The target is ribosome-binding factor A from Candidatus Stercoripulliclostridium, possibly one domain of it.

Target: MKIERVNSEIRKELMELITLEVKDPRVHDCEMLSIMRAETTGDLKYCKVYVSVMGSPDPAGVISGLNAASGYLRNELFARLKIRAVPELIFVLDDSIEYGLKIDRILKELNKDEKK

Starting antibody Fv, heavy chain (HC) and light chain (LC), each numbered sequentially: VH: EVQLQESGPSLVKPSQTLSLTCSVTGDSITSKSWSWIRKFPGNKLEYMGYIASDGRAKYHPSLKSRISITRDTSKNQYYLQLNSVTTEDTATYYCARRPRDYWGQGTSVTVSS VL: DIVLTQSPATLSVTPGDSVSLSCRASQSVYIYLHWYQQKSHESPRLLIKYAIVRASGIPSRFSGSGSGTDFTLSINSVETEDFGMYFCQQALTYPATFGGGTKLEIK

Predicted structure:
């Protein structure tokens, strides 16, 4: 499986797992959490997961909560992806320019839903 | 339209407890997080804490020993209590919805003998 | 706590001038920086969220730039209604902290 496909599958499955399975209050005390990209090393040992966090009083704490759950998430990902090796997950905040534009779109959607 | 209004005493004596009320209309206090912020003389703003949608409060570490933020969901109000005030607590106090730009008008509180 | 330093403390301008207000953080706050305006006898109003995103209803003459430790609020062609205080606020780590403010006043 190509690295690009591994990154795409990790990103997709992690978003579901974080939403449904992670119970850390720091992670749940935000309006939106999105995985922006996943970058796996060529040796498949580590995957850096770039996360956007909106509506949190403590985005750094959200990242700490995700990293505290990284072992659990790795094990769940292993079961879902059914691949020989799942890298160790390292969560970081994303600060790219594309992140800013994506945040604006997501915030507009949340405001639209709130008004309904 | 979401509106917030602070109410409470404008003068409090040192060592007493400051109690403020924020009345919210246009939104349910159980659907969002709600904050208290104060502005000191000289325009310094300080974030004091919030009460989350589930009723749990979190406080600025420097205030943690003497602050309490609570709510009454039946009145759609939330409250600030600040114990053992000193003249350094003289400020304009604001309530605000997190993380939005809905702020109350502010209420000026002077701590003086 | 993350310290935010705003400069200049006071900026005196004539309507029509274009200005830039600086906010510097003691450590990286990524894009988690918001800008507020507070006019006399009014509550603060959110101008820019997440360093670069204008809040709803904010005129296009306001713009934000920067990331990490250095942030700028720009006002293109200042209008008479723009005079007042401007604050930056970091939202990376709890508790949120504010800069000391820049006063924008008429020359």
């Amino acid at each position: 499986m190509k690295i690009e496909r591994v990154n795409s599958e990790i990103r997709k499955e992690l978003m579901e797992l974080i939403t449904l399975e992670v119970k850390d209050p720091r992670v749940h005390d935000c309006e939106m959490l999105s995985i922006m990209r996943a970058e796996t090393t060529g040796d498949l040992k580590y995957c850096k997961v770039y996360v956007s966090v909106m509506g949190s009083p403590d985005p750094a704490g959200v990242i700490s909560g995700l990293n505290a759950a990284s072992g659990y998430l790795r094990n769940e990902l292993f079961a879902r992806l059914k691949i020989r090796a799942v890298p160790e997950l390292i969560f970081v905040l994303d600060d790219s320019i594309e992140y800013g534009l994506k945040i604006d779109r997501i915030l507009k959607e949340l405001n639209k839903d709130e008004k309904k | 339209e979401v509106q917030l209004q602070e109410s409470g005493p404008s003068l409090v004596k040192p060592s007493q407890t400051l109690s403020l009320t924020c009345s919210v209309t246009g939104d349910s206090i159980t659907s969002k997080s709600w904050s208290w912020i104060r502005k000191f003389p000289g325009n310094k703003l300080e974030y004091m804490g919030y009460i989350a949608s589930d009723g749990r409060a979190k406080y600025h570490p420097s205030l943690k020993s003497r602050i309490s933020i609570t709510r009454d969901t039946s009145k759609n109000q939330y409250y600030l209590q600040l114990n053992s005030v000193t003249t350094e607590d003289t400020a304009t106090y604001y309530c605000a919805r997190r993380p939005r730009d809905y702020w109350g008008q502010g209420t000026s509180v002077t701590v003086s003998s | 706590d993350i310290v935010l330093t705003q400069s200049p403390a006071t900026l005196s301008v004539t309507p029509g001038d274009s200005v830039s207000l600086s906010c510097r953080a003691s450590q990286s706050v990524y894009i988690y920086l918001h800008w507020y305006q507070q006019k006399s006898h009014e509550s603060p109003r959110l101008l820019i969220k997440y360093a670069i995103v204008r809040a709803s209803g904010i005129p296009s003459r306001f713009s934000g730039s920067g990331s990490g430790t250095d942030f700028t609020l720009s006002i293109n062609s200042v209008e008479t209604e723009d005079f007042g205080m401007y604050f930056c606020q970091q939202a990376l780590t709890y508790p949120a902290t504010f800069g000391g403010g820049t006063k924008l006043e008429i020359k």

All structures and outcomes here are computed, not measured: the effect of each replacement was read from how favorably a structure prediction model rated the interface.

The first design made two replacements, HC tyrosine 50 to leucine (CDR-H2) and LC leucine 92 to lysine (CDR-L3). It ranked far lower than the starting design, which stayed the incumbent. Tyr50 had hydrogen-bonded to the target's Asp29 and rested on its Pro57, while Leu92 had covered Ala60 and paired with it backbone to backbone. The model gave no trustworthy placement for the new version. Leucine cannot make the tyrosine's side-chain hydrogen bond, and lysine brings charge to a greasy contact, so either may have hurt.

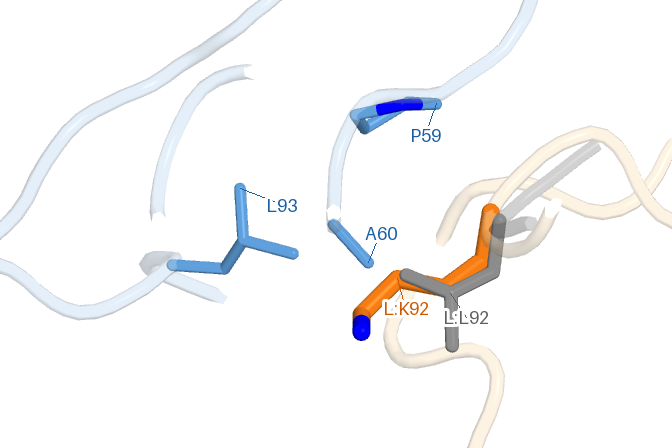
LC leucine 92 (gray) to lysine (orange), laid onto the earlier pose, with the target's Pro59, Ala60 and Leu93 in blue. The close-ups each come from a single predicted structure, whose polar contacts are dashed; the text goes by what most predictions agree on, which may be fewer bonds.

Next came HC lysine 32 to arginine (CDR-H1) with LC tyrosine 32 to phenylalanine (CDR-L1). Predicted binding was far weaker, and the incumbent stood. Lys32 had formed a salt bridge with the target's Glu114. LC Tyr32 had hydrogen-bonded to the backbone of Val53 and lain against Pro59 and Leu93. Phenylalanine lacks the hydroxyl needed for that hydrogen bond, a plausible part of the loss. Arginine keeps the positive charge, so charge alone does not explain the result, and the docking was too uncertain to say more.

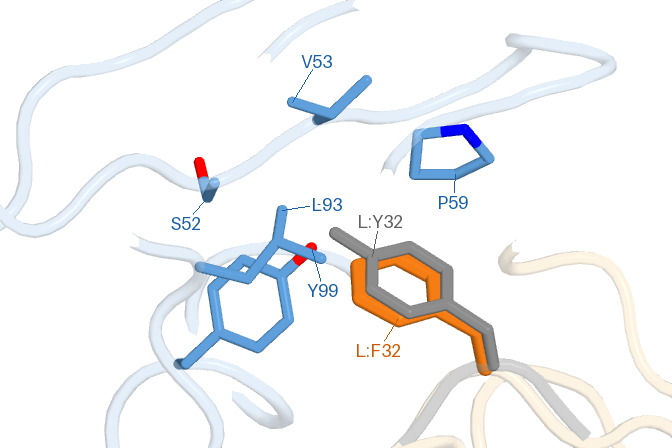
LC tyrosine 32 to phenylalanine, laid onto the earlier pose, near the target's Ser52, Val53, Pro59, Leu93 and Tyr99.

The third design paired HC arginine 98 to phenylalanine (CDR-H3) with LC tyrosine 30 to alanine (CDR-L1). The calculation disfavored it, plainly though not drastically, and it was dropped. Arg98 had made a salt bridge with Asp29, a hydrogen bond to the backbone of Gly55 and contact with Pro57; Phe98 kept only nonpolar contact, with Ser56 and Pro57. Ala30 still met Asp95 but no longer Leu93. The pose shifted, and LC Leu92 came away from Ala60. Losing the arginine's polar bonds probably contributed, as may the smaller side chain at 30.

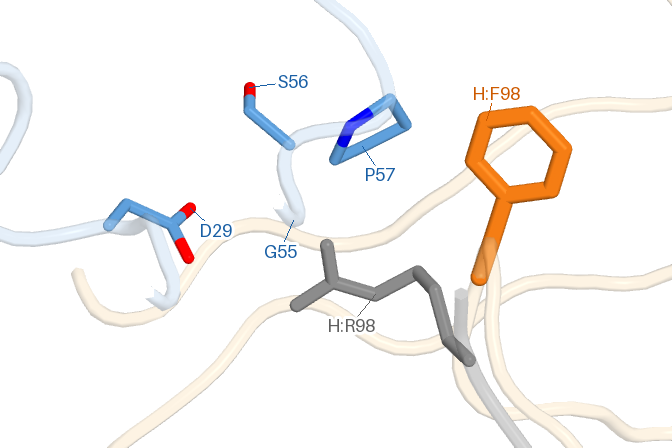
HC arginine 98 to phenylalanine, with the target's Asp29, Gly55, Ser56 and Pro57.

Four replacements followed together: HC proline 99 to glutamate (CDR-H3), and in CDR-L2, LC tyrosine 50 to phenylalanine, isoleucine 52 to valine and valine 53 to leucine. The set was predicted to be very harmful and was not kept. Pro99 had sat against the target's Glu31, where a second glutamate would bring like charges together. Tyr50 had covered Met54, Ile103 and Leu107 and hydrogen-bonded to the backbone of Gly55, a bond phenylalanine cannot make. Ile52 had touched Gly100, and Val53 had touched Asp104. With no dependable pose, blame cannot be divided.

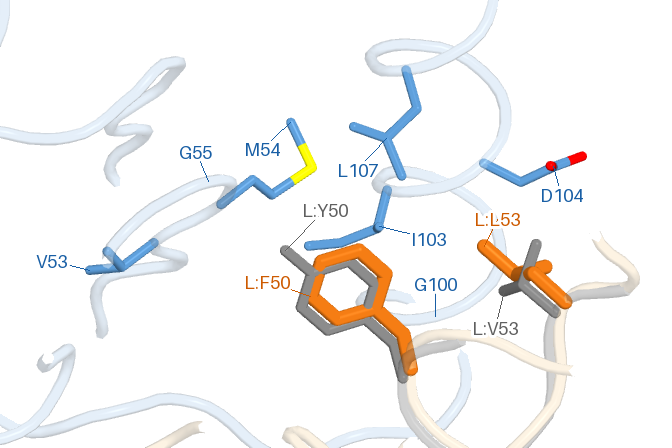
LC tyrosine 50 to phenylalanine and valine 53 to leucine, laid onto the earlier pose, by the target's Val53, Met54, Gly55, Gly100, Ile103, Asp104 and Leu107.

The next design changed only CDR-L2: LC isoleucine 52 to tyrosine and valine 53 to threonine. It ranked far below the incumbent, which was retained. These side chains had met Gly100 and Asp104 on one of the target's helices, and the model could no longer seat the antibody reliably. Tyrosine is much bulkier than isoleucine, and crowding against the helix is one possible reason, though the threonine may share the fault.

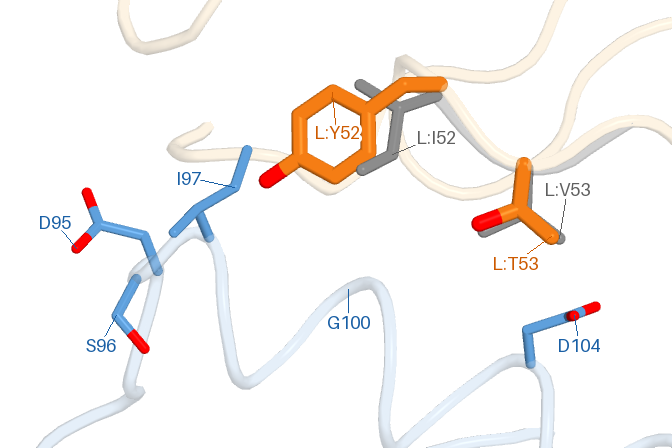
LC isoleucine 52 to tyrosine and valine 53 to threonine, laid onto the earlier pose, near the target's Asp95, Ser96, Ile97, Gly100 and Asp104.

HC arginine 98 to lysine was then tried alongside LC tyrosine 30 to leucine. Predicted binding fell a long way, and neither replacement was carried forward. Lysine keeps the charge that had faced Asp29 but has fewer hydrogen-bonding groups than arginine. Leucine keeps some grease near Leu93 but loses the aromatic ring. Since no believable interface came back, the contacts cannot say which change mattered more.

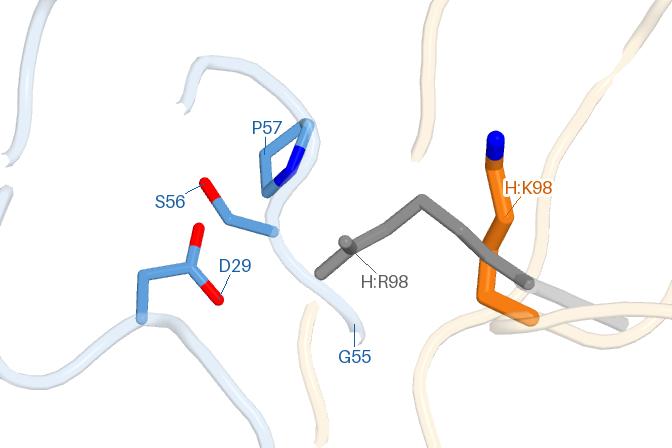
HC arginine 98 to lysine, laid onto the earlier pose, with the target's Asp29, Gly55, Ser56 and Pro57.

The seventh design combined LC lysine 49 to tyrosine, at a framework position, with LC alanine 91 to methionine in CDR-L3. The calculation strongly disfavored it, so the incumbent was unchanged. Lys49 had lain along the target's Leu107, and Tyr49 found no lasting contact. Met91 did gain contact with Met54 and a backbone pairing with Gly55, but in a different binding pose. New contacts at one residue evidently did not make up for losing the original arrangement.

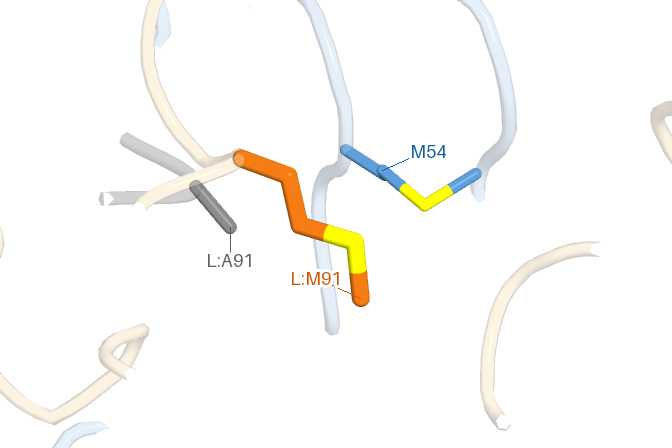
LC alanine 91 to methionine, with the old binder laid onto the new pose, beside the target's Met54.

HC proline 99 to alanine was joined with LC tyrosine 32 to phenylalanine. This pair was also predicted to be very harmful, and it was set aside. Alanine shrinks the side chain that had touched Glu31, and phenylalanine again removes the hydroxyl that had reached the backbone of Val53. The model did not commit to a pose, so that missing hydrogen bond remains a suspicion rather than a finding.

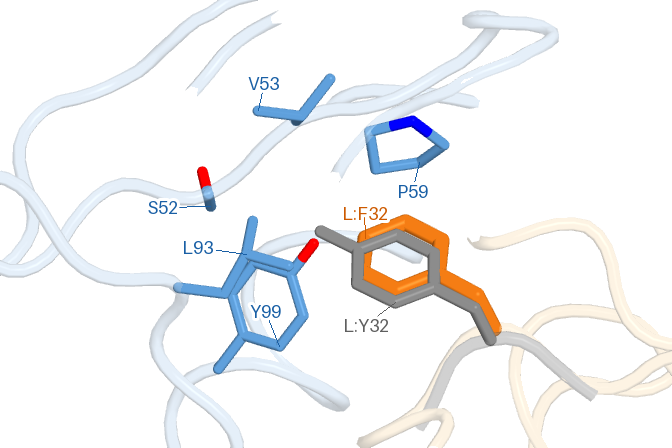
LC tyrosine 32 to phenylalanine, laid onto the earlier pose, near the target's Ser52, Val53, Pro59, Leu93 and Tyr99.

Another four-part design replaced LC tyrosine 32 with leucine, tyrosine 50 with glycine, valine 53 with isoleucine and threonine 93 with phenylalanine. It ranked far lower and was discarded. The first two replacements remove both tyrosines that had hydrogen-bonded to the target's backbone, at Val53 and Gly55, and glycine leaves no side chain at all to cover Met54, Ile103 and Leu107. That stripping of contact likely weighed heavily, but the placement was unreliable and the four were never separated.

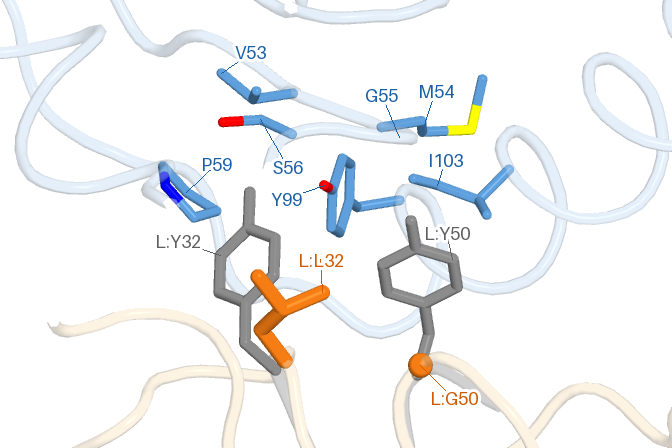
LC tyrosine 32 to leucine and tyrosine 50 to glycine, laid onto the earlier pose, with the target's Val53, Met54, Gly55, Ser56, Pro59, Tyr99 and Ile103.

LC isoleucine 31 to phenylalanine (CDR-L1) was combined with LC alanine 91 to leucine (CDR-L3). Predicted binding was stronger, and this design became the incumbent. Ile31 had touched only the target's Tyr99; Phe31 reached Asp95, Tyr99, Gly100 and Ile103. Leu91, like the alanine before it, made only marginal contact. The larger aromatic side chain at 31 is the likelier source of the gain, though the two were not tested apart.

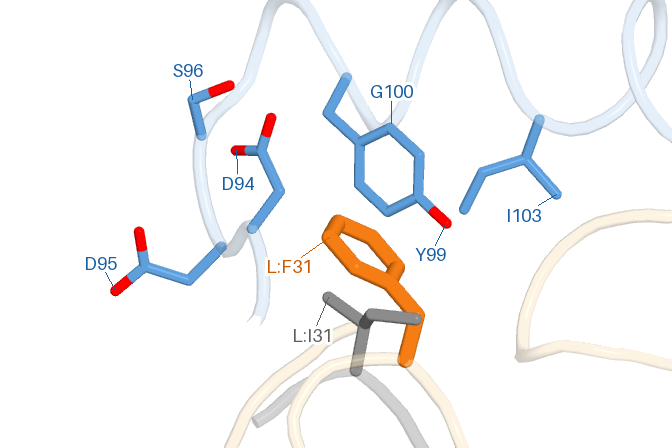
LC isoleucine 31 to phenylalanine, with the target's Asp94, Asp95, Ser96, Tyr99, Gly100 and Ile103.

Building on that, HC serine 53 to lysine (CDR-H2) went in with LC tyrosine 94 to phenylalanine (CDR-L3). The calculation favored the pair, which became the new incumbent. Yet the listed contacts hardly changed. Position 53 touched nothing steadily before or after, and Phe94 kept both its contact with Asp58 and the hydrogen bond made by its backbone. That bond does not need the tyrosine's hydroxyl, which fits phenylalanine being tolerated, but the improvement itself is unexplained.

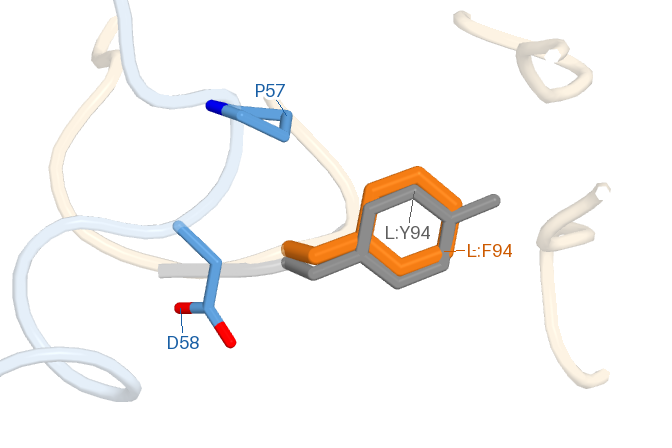
LC tyrosine 94 to phenylalanine, with the target's Pro57 and Asp58.

The next design held HC arginine 98 to threonine, LC phenylalanine 31 to leucine, LC tyrosine 32 to phenylalanine and LC leucine 92 to tyrosine. It ranked far lower, and the incumbent held. Thr98 traded Pro57 for Glu31 and Met32, with a hydrogen bond to Glu31. Leu31 kept only Tyr99 of the four residues Phe31 had touched, Phe32 lost its bond to Val53, and Tyr92 gave up the pairing with Ala60. The pose moved, and the smaller, non-aromatic leucine at 31 may have been one cause among several.

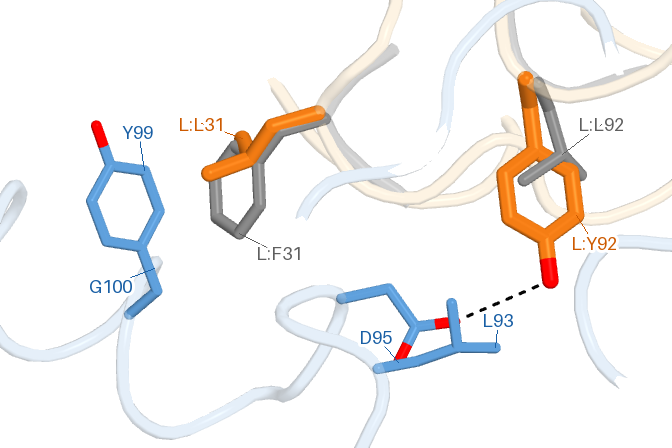
LC phenylalanine 31 to leucine and leucine 92 to tyrosine, with the old binder laid onto the new pose, near the target's Leu93, Asp95, Tyr99 and Gly100.

Then came HC lysine 32 to glutamate, HC arginine 56 to leucine (CDR-H2), LC tyrosine 32 to phenylalanine and LC leucine 91 to tryptophan. Together they were predicted to be severely harmful, and none was kept. Glu32 sat near the target's Glu31 and Glu114, so repulsion replaced a salt bridge, the clearest likely fault. Phe32 still covered Pro59 and Leu93 but without the hydrogen bond. Trp91 gained Ser56 and Pro57, while contacts from LC Phe31, Tyr50 and Ile52 were lost.

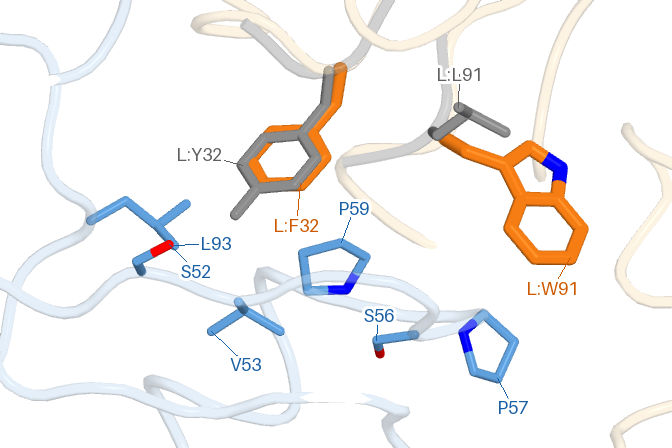
LC tyrosine 32 to phenylalanine and leucine 91 to tryptophan, with the target's Ser52, Val53, Ser56, Pro57, Pro59 and Leu93.

HC arginine 98 to histidine was paired with LC threonine 93 to serine (CDR-L3). The pair was predicted to be harmless, ranking about level, and the incumbent was kept. By this stage Arg98 touched only Pro57, and His98 held nothing steadily. Ser93, like Thr93, stayed at the fringe. Small gains elsewhere, HC Lys32 against Glu31 and LC Leu91 against Pro57, may have offset the loss.

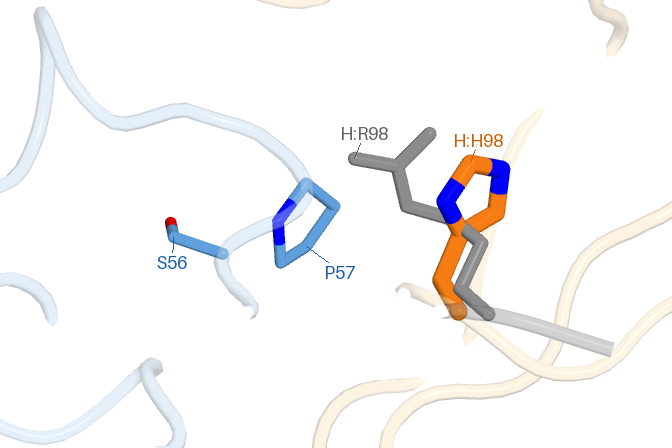
HC arginine 98 to histidine, with the target's Ser56 and Pro57.

The following design had HC tyrosine 50 to phenylalanine and HC arginine 98 to serine. Predicted binding was weaker, and the incumbent stayed. Both original side chains had touched Pro57. In a different pose, Phe50 instead met Cys30 and Glu31, and Ser98 hydrogen-bonded to Glu31. Serine's small size leaves little to cover Pro57, a possible factor.

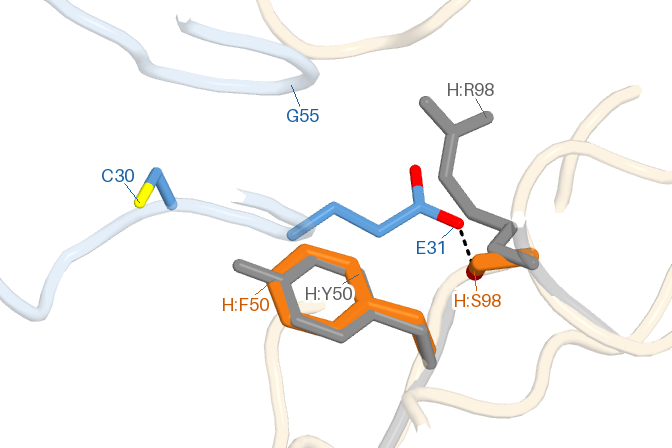
HC tyrosine 50 to phenylalanine and arginine 98 to serine, with the old binder laid onto the new pose, near the target's Cys30, Glu31 and Gly55.

HC arginine 98 to histidine and LC threonine 93 to serine returned, now with HC arginine 100 to serine (CDR-H3) and LC leucine 92 to phenylalanine. The set ranked higher and became the incumbent. His98 now touched Gly55, Ser56 and Pro57 and hydrogen-bonded to the backbone of Ser56. Phe92 kept the pairing with Ala60 and added Leu93. Ser100 gave up a salt bridge with Glu114, but HC Lys32 gained one with Glu31. As the first two had made no difference by themselves, the gain seems to depend on the added pair, perhaps through the larger nonpolar surface of Phe92.

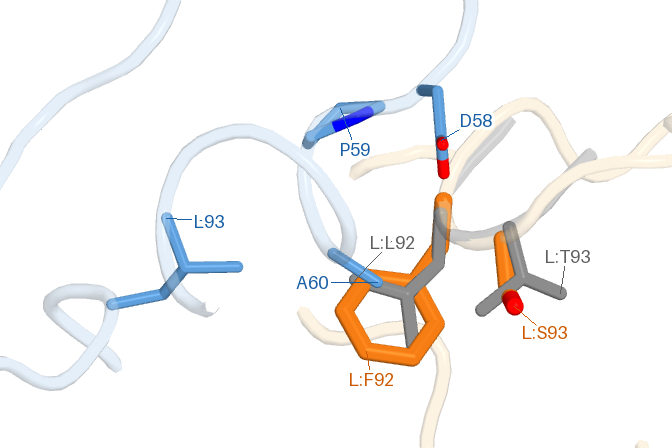
LC leucine 92 to phenylalanine and threonine 93 to serine, with the target's Asp58, Pro59, Ala60 and Leu93.

LC tyrosine 50 to valine was joined with LC serine 93 to tryptophan. The calculation disfavored this strongly, and the incumbent remained. Val50 still touched Ile103 and Leu107 but lost Met54 and the hydrogen bond to Gly55, as expected of a smaller side chain with no hydroxyl. Trp93 met Ala60, while neighboring Phe94 lost both its links to Asp58, so bulk at 93 may also have been costly.

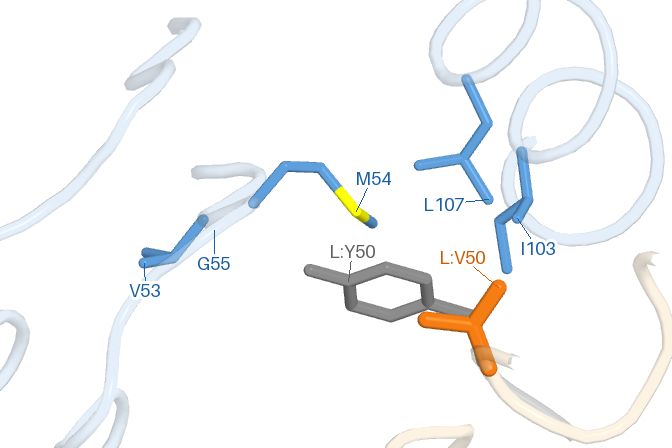
LC tyrosine 50 to valine, with the target's Val53, Met54, Gly55, Ile103 and Leu107.

HC serine 33 to aspartate (CDR-H1) was tried with LC tyrosine 50 to tryptophan. Predicted binding was much weaker, and neither was adopted. Asp33 still rested on Pro57 but placed a negative charge near the target's Asp29, and HC Tyr50 lost its hydrogen bond to that same residue. Trp50 kept only Met54. Like-charge repulsion is a reasonable partial explanation.

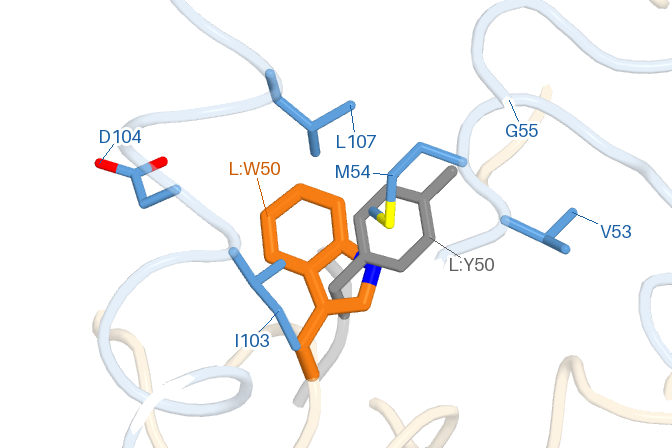
LC tyrosine 50 to tryptophan, with the target's Val53, Met54, Gly55, Ile103, Asp104 and Leu107.

The overall best was therefore the design that brought in HC His98 and Ser100 with LC Phe92 and Ser93, on top of HC Lys53 and LC Phe31, Leu91 and Phe94. It is predicted to bind far more strongly than the start.

Final design: VH: EVQLQESGPSLVKPSQTLSLTCSVTGDSITSKSWSWIRKFPGNKLEYMGYIAKDGRAKYHPSLKSRISITRDTSKNQYYLQLNSVTTEDTATYYCARHPSDYWGQGTSVTVSS VL: DIVLTQSPATLSVTPGDSVSLSCRASQSVYFYLHWYQQKSHESPRLLIKYAIVRASGIPSRFSGSGSGTDFTLSINSVETEDFGMYFCQQLFSFPATFGGGTKLEIK

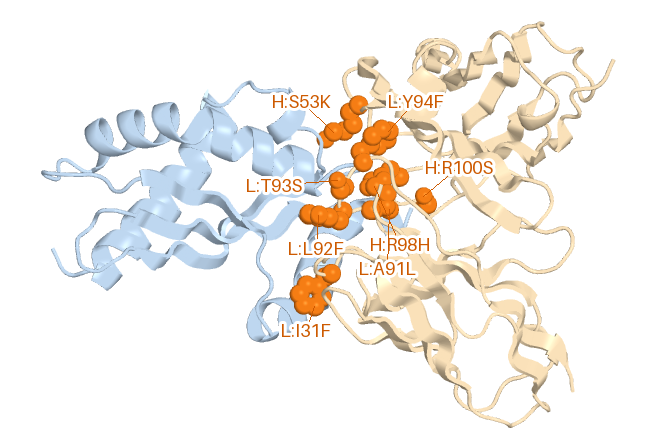
The whole final complex, target pale blue and binder pale orange, with side chains that differ from the start as orange spheres.

Taken together, the predictions favor a light chain that presents aromatic side chains to the target's mixed greasy and polar surface. At LC 31, phenylalanine spans Asp95, Tyr99, Gly100 and Ile103. LC 32 and 50 are best left as tyrosine, whose ring covers nonpolar residues while its side chain bonds to the backbone of Val53 or Gly55; every replacement there came in a design that ranked far lower, though always with company. LC 92 suits a nonpolar side chain, with phenylalanine in the best design, and LC 93 should stay small. The isoleucine and valine at LC 52 and 53 are also safest kept, on similarly shared evidence.

On the heavy chain, Lys32 answers the acidic Glu31 and Glu114, and Tyr50 serves Asp29 and Pro57. Position 98 accepts histidine, while phenylalanine, lysine, threonine and serine all appeared in lower-ranking designs. What to avoid, above all, is negative charge facing Asp29, Glu31 or Glu114, followed by trimming the light-chain tyrosines and adding bulk at LC 93.